Mutations in a minibinder against GADD45 gamma

The target is growth arrest and DNA damage-inducible protein GADD45 gamma: MTLEETQGQEPVPAGKDWMQGAGKALHELLVSAQRRGCLTAGVYESAKLMNVDPDNVAFCVLAADEEDEGDIALQIHFTLIQAFCCENDIDIVRVSDLPKLAAALGSGEESGEPRDLHCILITNPNEDGWKDPSLEKLNCFCEESRNINEWVPTIALPE

The starting design is a 65-residue minibinder: NLWMRRFRRLLRRFGGRRVARFVARMFEELIKRYPNSEEKQRALFEDTEEFLEILYPAEAAERNN

Modelled complex:
């Protein structure tokens, strides 16, 4: 009865429906983490936080546009961050649309200098019992991605 | 290549970590993009050294004294 209903799912382009669910979860996580003060932005700021307390890092987002592929220093930083996350069991994804990421964070943050959005860390609050349903969905997404040998999957943020 | 030797020497400080293997492969590919530009190779090395010391300061501190 219910088993054959998965057949009603057409063979969509790989990961399209999966991508939209993960994208919504990521958007919600970014908004909620920023509101709670659990979001750090910047490649160097993220590296410092990862070093100090990697067990407090709940999720990592690397963001780059096609123009960034020619930025060798950024590629080195991404490689090192990815390796660190894999070594410390930190779930990590890529986002390929920096303007959407900036919009999700409410671009309205710039009372001073804009933050580097190439790397975003989301940390756990120091409270037992904190649960974020969007984080749980993203952790499952990353686990399933590892099962198909995609260690740093790319997520498309919603419009 | 002098900068490949320097990169390999730098990475031996982190040789017990998986990160060293990732970085070594990445550097081989990036150095191939700039095989004759010492300026770019040096900038790559210095930036990588700085970032590694931020991510893994305990390994750097163990060898400082």
């Amino acid at each position: 009865m219910t088993l054959e209903e998965t057949q009603g799912q057409e063979p969509v382009p790989a990961g399209k429906d999966w991508m939209q669910g993960a994208g919504k979860a990521l958007h919600e996580l970014l908004v909620s983490a920023q509101r709670r003060g659990c979001l750090t932005a910047g490649v160097y700021e993220s590296a410092k936080l990862m070093n100090v307390d990697p067990d407090n890092v709940a999720f990592c987002v690397l963001a780059a546009d096609e123009e960034d592929e020619g930025d060798i220093a950024l590629q080195i930083h991404f490689t090192l961050i990815q390796a660190f996350c894999c070594e410390n069991d930190i779930d990590i994804v890529r986002v390929s649309d920096l303007p959407k990421l900036a919009a999700a964070l409410g671009s309205g943050e710039e009372s001073g200098e804009p933050r580097d959005l190439h790397c975003i860390l989301i940390t756990n609050p120091n409270e037992d019992g904190w649960k974020d349903p969007s984080l749980e969905k993203l952790n499952c997404f990353c686990e399933e991605s590892r099962n198909i040998n995609e260690w740093v999957p790319t997520i498309a943020l919603p419009e | 290549n002098l900068w490949m030797r320097r990169f390999r020497r730098l990475l031996r400080r982190f040789g017990g970590r998986r990160v060293a293997r990732f970085v070594a492969r990445m550097f081989e590919e990036l150095i191939k993009r700039y095989p004759n530009s010492e300026e770019k190779q040096r900038a790559l090395f210095e930036d990588t050294e700085e970032f590694l010391e931020i991510l893994y300061p305990a390994e750097a501190a163990e060898r400082n004294n």

The site is a largely hydrophobic, helical surface of the target, formed by residues from V43 to N51 and from I72 to E87. Binder helix 2 lies along target I72, I76, T79, L80 and A83, while helix 3 spans both stretches. Target Y44, H77 and E87 supply the polar contacts. All structures and binding outcomes here are computational predictions, and none comes from an assay. Each round makes one mutation in the baseline, the best design up to that point.

In round 1, with F22->Q in place, predicted binding rises sharply. This helix 2 position rests against target T79 both before and after the mutation, and binder V23 now reaches T79 too. A flexible, polar amide probably suits the small, hydroxyl-bearing threonine better than a bulky ring does. The Q22 variant becomes the baseline.

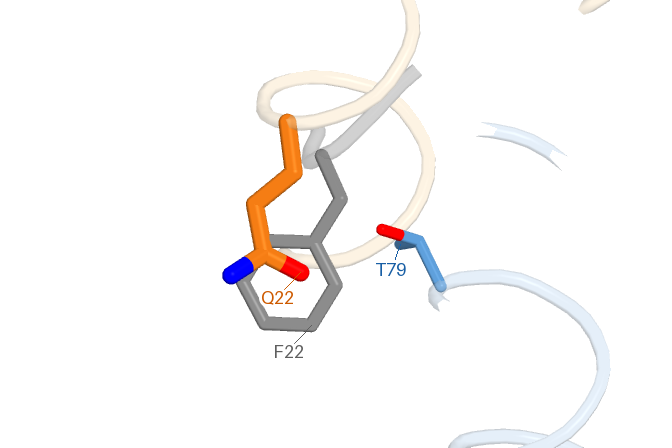
F22->Q beside target T79, with the old binder overlaid on the new pose, the old side chain in gray, the new one in orange and the target in blue. Each close-up shows one of several predicted models, with close polar atoms joined by dashes; only those that persist from model to model count as bonds in the text.

In round 2, F51->S is expected to weaken the complex greatly. From helix 3, binder F51 sits among target V43, Y44, A47, H77, L80 and I81, joining the two stretches of the site. The serine variant cannot be placed reliably on the target, so its contacts are unknown, but so small a side chain would presumably leave this pocket empty. F51 stays.

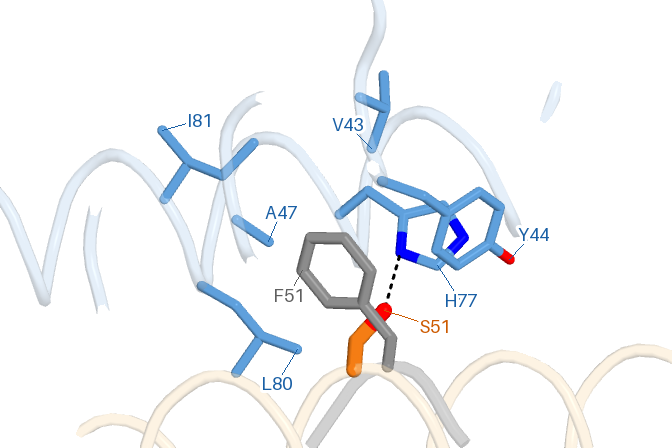
F51->S with target V43, Y44, A47, H77, L80 and I81.

Introducing F14->A in round 3 is predicted to lower binding. Binder F14, in helix 1, leans on target L80, whereas alanine only grazes L80 and E87. Binder F27 gains target I76, but binder V19 leaves target T79 and A83, and the salt bridge from binder R17 to target E87 opens. The large ring may help seat this end of the binder, and it is kept.

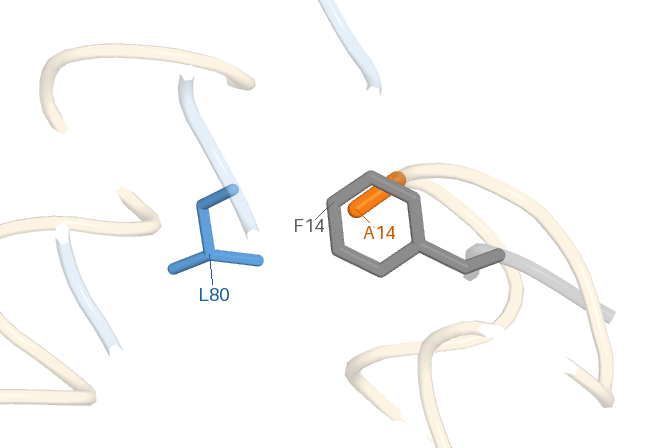
F14->A beside target L80, with the old binder overlaid on the new pose.

With E50->Y in place in round 4, modelled binding stays about level. Either side chain at this helix 3 position lies against target Y44. Nearby, binder I54 exchanges its contact with Y44 for a backbone hydrogen bond to target N51. The added ring appears to offer no net advantage, and the baseline keeps E50.

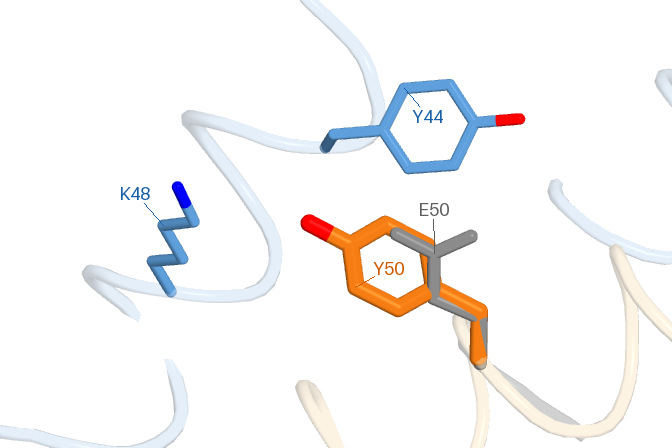
E50->Y with target Y44 and K48.

In round 5, D47->S is expected to weaken the complex. Binder D47, in helix 3, hydrogen-bonds to target Y44 and H77, with a backbone hydrogen bond to Y44 as well. Serine retains only the bond to H77. It also removes the negative charge beside these polar target residues, which may account for the loss. The mutation is dropped.

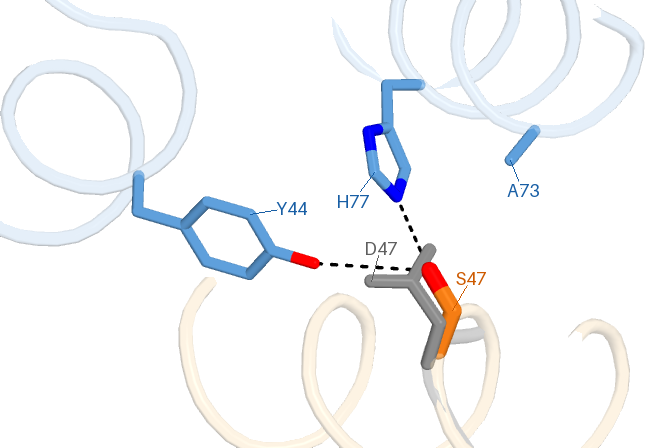
D47->S with target Y44, A73 and H77.

Introducing Y56->I in round 6 lowers predicted binding substantially. In the loop after helix 3, binder Y56 rests on target F84 and hydrogen-bonds to its backbone. Isoleucine does neither and merely brushes target N51. Binder R17 and V19 also lose contacts, and gains at binder F14, F27 and I54 do not compensate. The reach of the ring and its hydroxyl may both matter, and Y56 is retained.

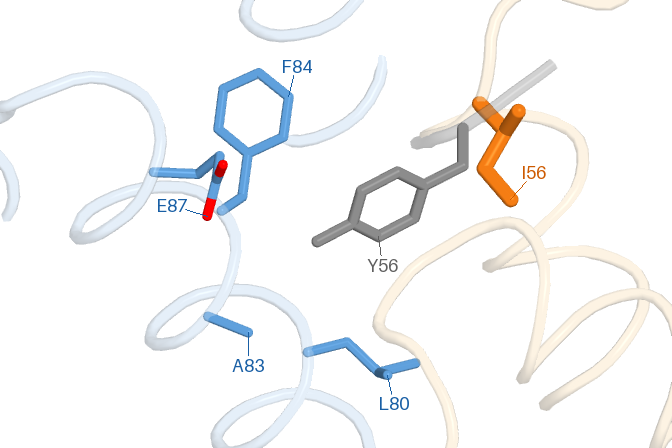
Y56->I with target L80, A83, F84 and E87.

With D47->W in place in round 7, computed binding falls steeply. Tryptophan lies against target A73 and H77 but makes none of the aspartate's hydrogen bonds, and binder Q22 loses target T79. A large, uncharged ring seems a poor substitute for an acid in this polar spot. The baseline is unchanged.

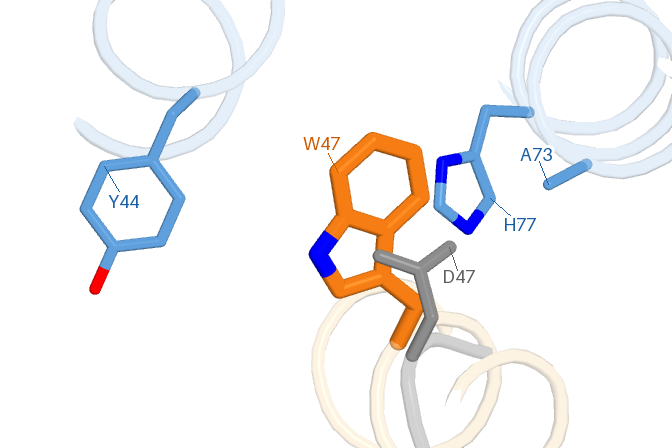
D47->W with target Y44, A73 and H77.

In round 8, L30->H is expected to strengthen the complex. Like leucine, histidine at this helix 2 position touches target I72. The new contacts arise elsewhere, between binder M26 and target I72 and between binder L55 and target I81. A small adjustment in how the helices sit could be responsible, though the contact at position 30 itself gives no explanation. H30 joins Q22 in the baseline.

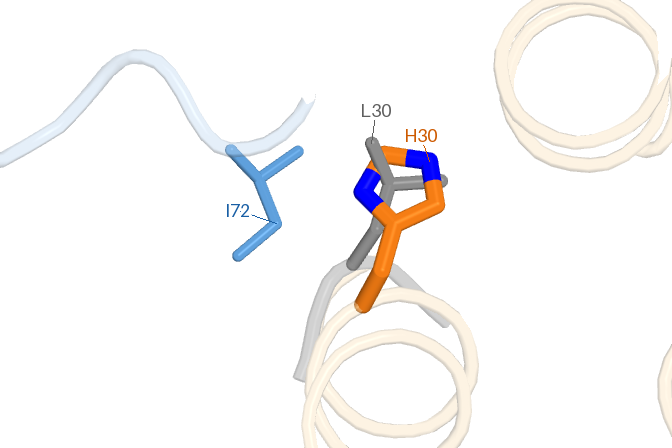
L30->H beside target I72.

Introducing E62->R in round 9 is predicted to leave binding essentially intact. Neither residue at this helix 4 position has a lasting contact with the target, which is probably why the charge reversal is tolerated. Binder V19 picks up target L80, while binder L55 gives up target I81. The mutation is not carried forward.

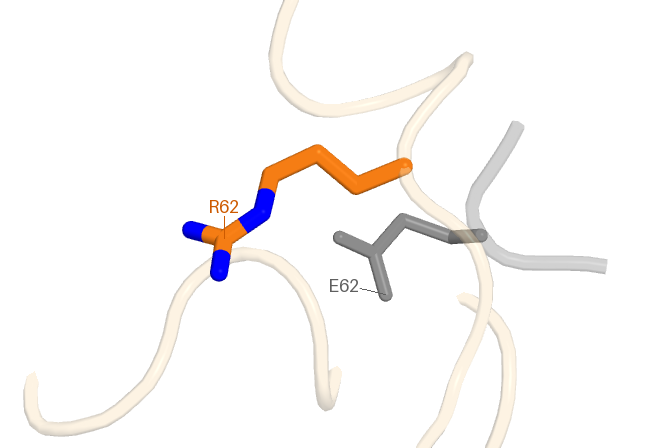
E62->R, with no target residue near enough to be drawn.

With L44->P in place in round 10, predicted binding falls sharply. Binder L44, in helix 3, covers target I72, A73 and I76. Proline no longer reaches I76, although binder T48 now does, and binder V23 loses target T79. Proline is shorter and lacks the backbone NH that a helix uses, so it may disturb both the packing and the helix. L44 stays.

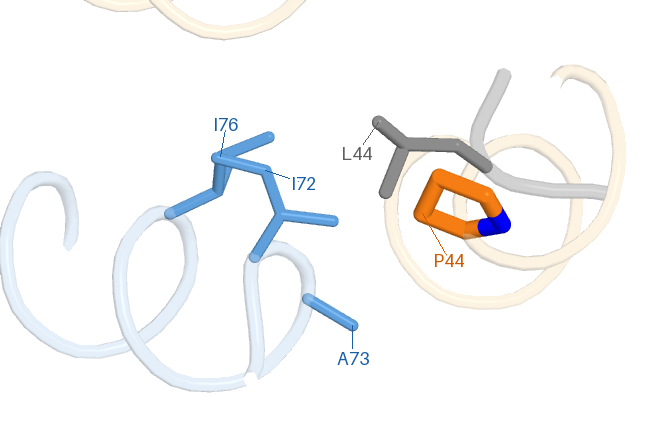
L44->P with target I72, A73 and I76.

In round 11, L55->P is expected to weaken the complex severely. At the end of helix 3, binder L55 fills a hydrophobic patch formed by target A47, M50, L80, I81 and F84. Proline leaves that patch and only skims target N51. The salt bridge from binder R17 and the hydrogen bond from binder Y56 to the target F84 backbone also disappear. Lost burial and a distorted backbone are both plausible causes, and the mutation is dropped.

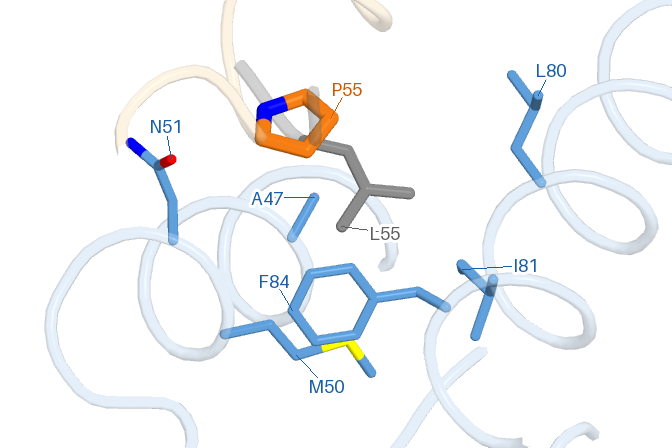
L55->P with target A47, M50, N51, L80, I81 and F84.

Introducing L44->H in round 12 greatly lowers modelled binding. Histidine keeps target A73 but loses I72 and I76. Binder R33 moves in on target G70 and I72, and binder V19 reaches target L80, while binder V23 and M26 lose contacts. A polar ring apparently cannot replace leucine against the target's isoleucines, so L44 is again retained.

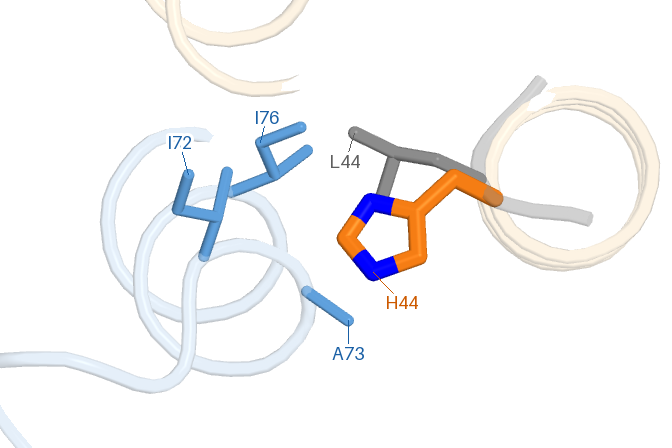
L44->H with target I72, A73 and I76.

With G15->L in place in round 13, predicted binding rises. Glycine in the loop between helices 1 and 2 has no stable contact with the target, whereas leucine reaches target L80. The added hydrophobic cover is the likely benefit. It comes despite the loss of the binder R17 salt bridge and of the contacts from binder V23 to target L80 and binder L55 to target I81, which suggests that these are dispensable. L15 enters the baseline alongside Q22 and H30.

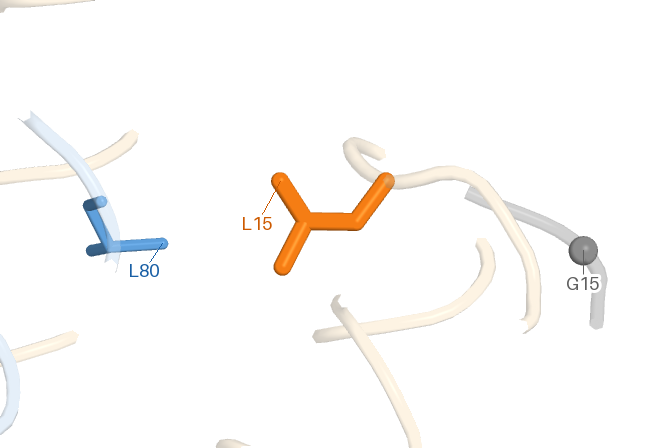
G15->L beside target L80, with the old binder overlaid on the new pose.

In round 14, L44->F is expected to weaken the complex. Phenylalanine touches target I72, A73 and I76 just as leucine does, and binder R33 gains I72, so the contacts alone do not explain the decline. The penalty is milder than with proline or histidine, which suggests that the patch needs hydrophobic cover and fits leucine's shape best. The baseline keeps L44.

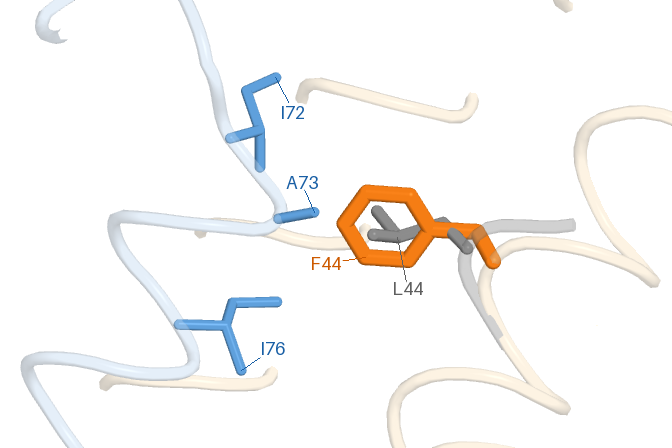
L44->F with target I72, A73 and I76.

Introducing Q22->E in round 15 leaves predicted binding about the same. Glutamate holds the contact with target T79, which binder M26 now shares. The similar results for amide and acid support the idea that this position favors a flexible, polar side chain, with or without a negative charge. Q22 remains.

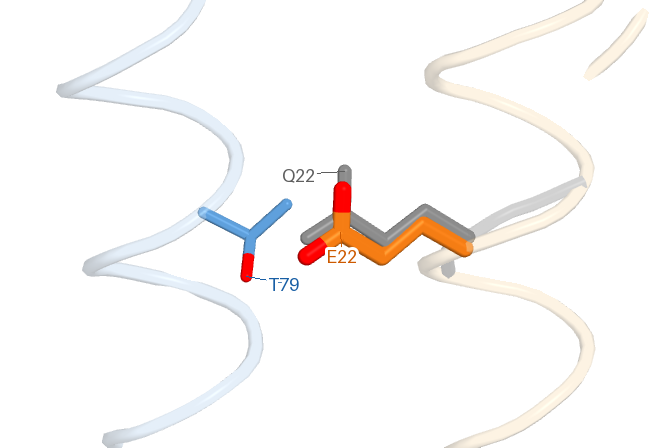
Q22->E beside target T79.

With D47->E in place in round 16, computed binding stays roughly level. Glutamate rests against target H77 without the aspartate's hydrogen bonds to Y44 and H77. Since serine and tryptophan both fare worse than aspartate, the negative charge may matter more here than those particular bonds. The baseline keeps D47.

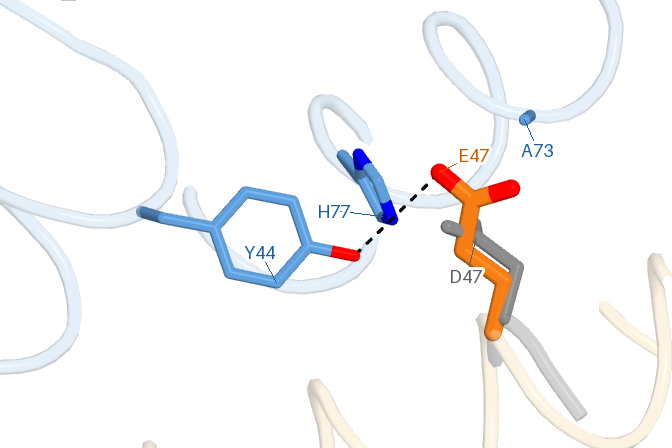
D47->E with target Y44, A73 and H77.

In round 17, M26->F is expected to leave the strength of the complex largely unchanged. Both side chains reach from helix 2 to target Q75 and I76. Binder E29 and R33 gain target I72, and R33 hydrogen-bonds to the target G70 backbone, while binder Q22 loses target T79. The position seems to accept either hydrophobic residue, and the mutation is not adopted.

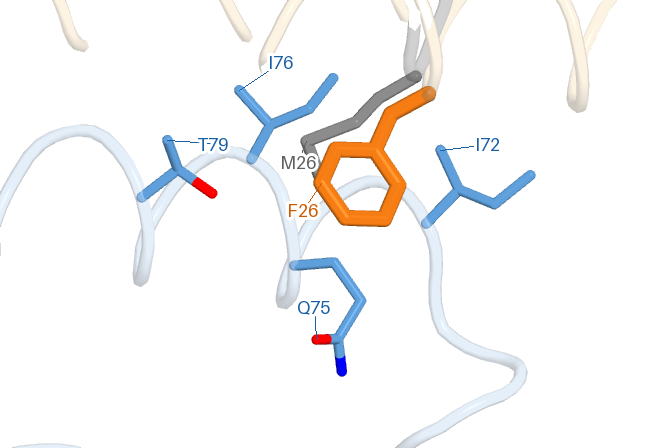
M26->F with target I72, Q75, I76 and T79.

The best design overall carries G15->L + F22->Q + L30->H. It is predicted to bind far better than the starting design, and its interface is modelled with confidence. Its sequence is: NLWMRRFRRLLRRFLGRRVARQVARMFEEHIKRYPNSEEKQRALFEDTEEFLEILYPAEAAERNN

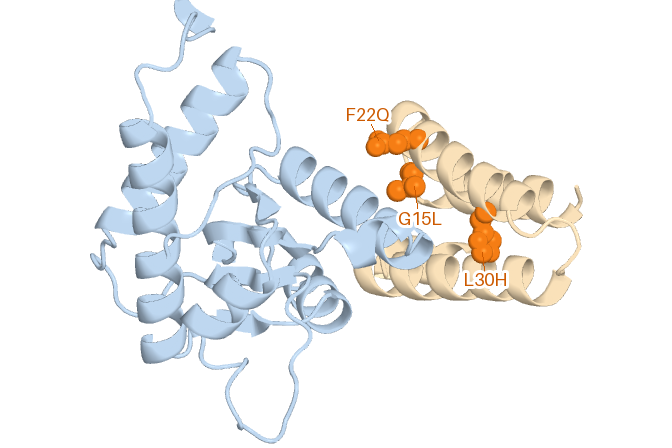
The whole final complex, with the target in pale blue, the binder in pale orange and the side chains from G15->L + F22->Q + L30->H as orange spheres.

For this target, the predictions favor a hydrophobic face built on binder helix 3 and the loop after it. Binder F51 supplies a large ring for the pocket around target Y44, H77 and I81, and binder L55 an aliphatic side chain for target M50, L80 and F84. Binder L44 fits target I72, A73 and I76, while binder Y56 lays its ring on target F84 and, in the final model, hydrogen-bonds to target E87. Sizeable hydrophobic residues at binder positions 14 and 15, near target L80, are also favored.

Polar side chains are preferred at specific places: an acid at binder position 47 beside target H77, and glutamine or glutamate at position 22 beside target T79. Histidine is favored over leucine at binder position 30, although it is not among the direct contacts in the final model. Binder positions 26, 50 and 62 tolerate the substitutions tried without gain. The predictions argue against shrinking binder F14 or F51, replacing Y56 with isoleucine, removing the acid at 47, placing a histidine or phenylalanine ring at 44, and putting proline at 44 or 55.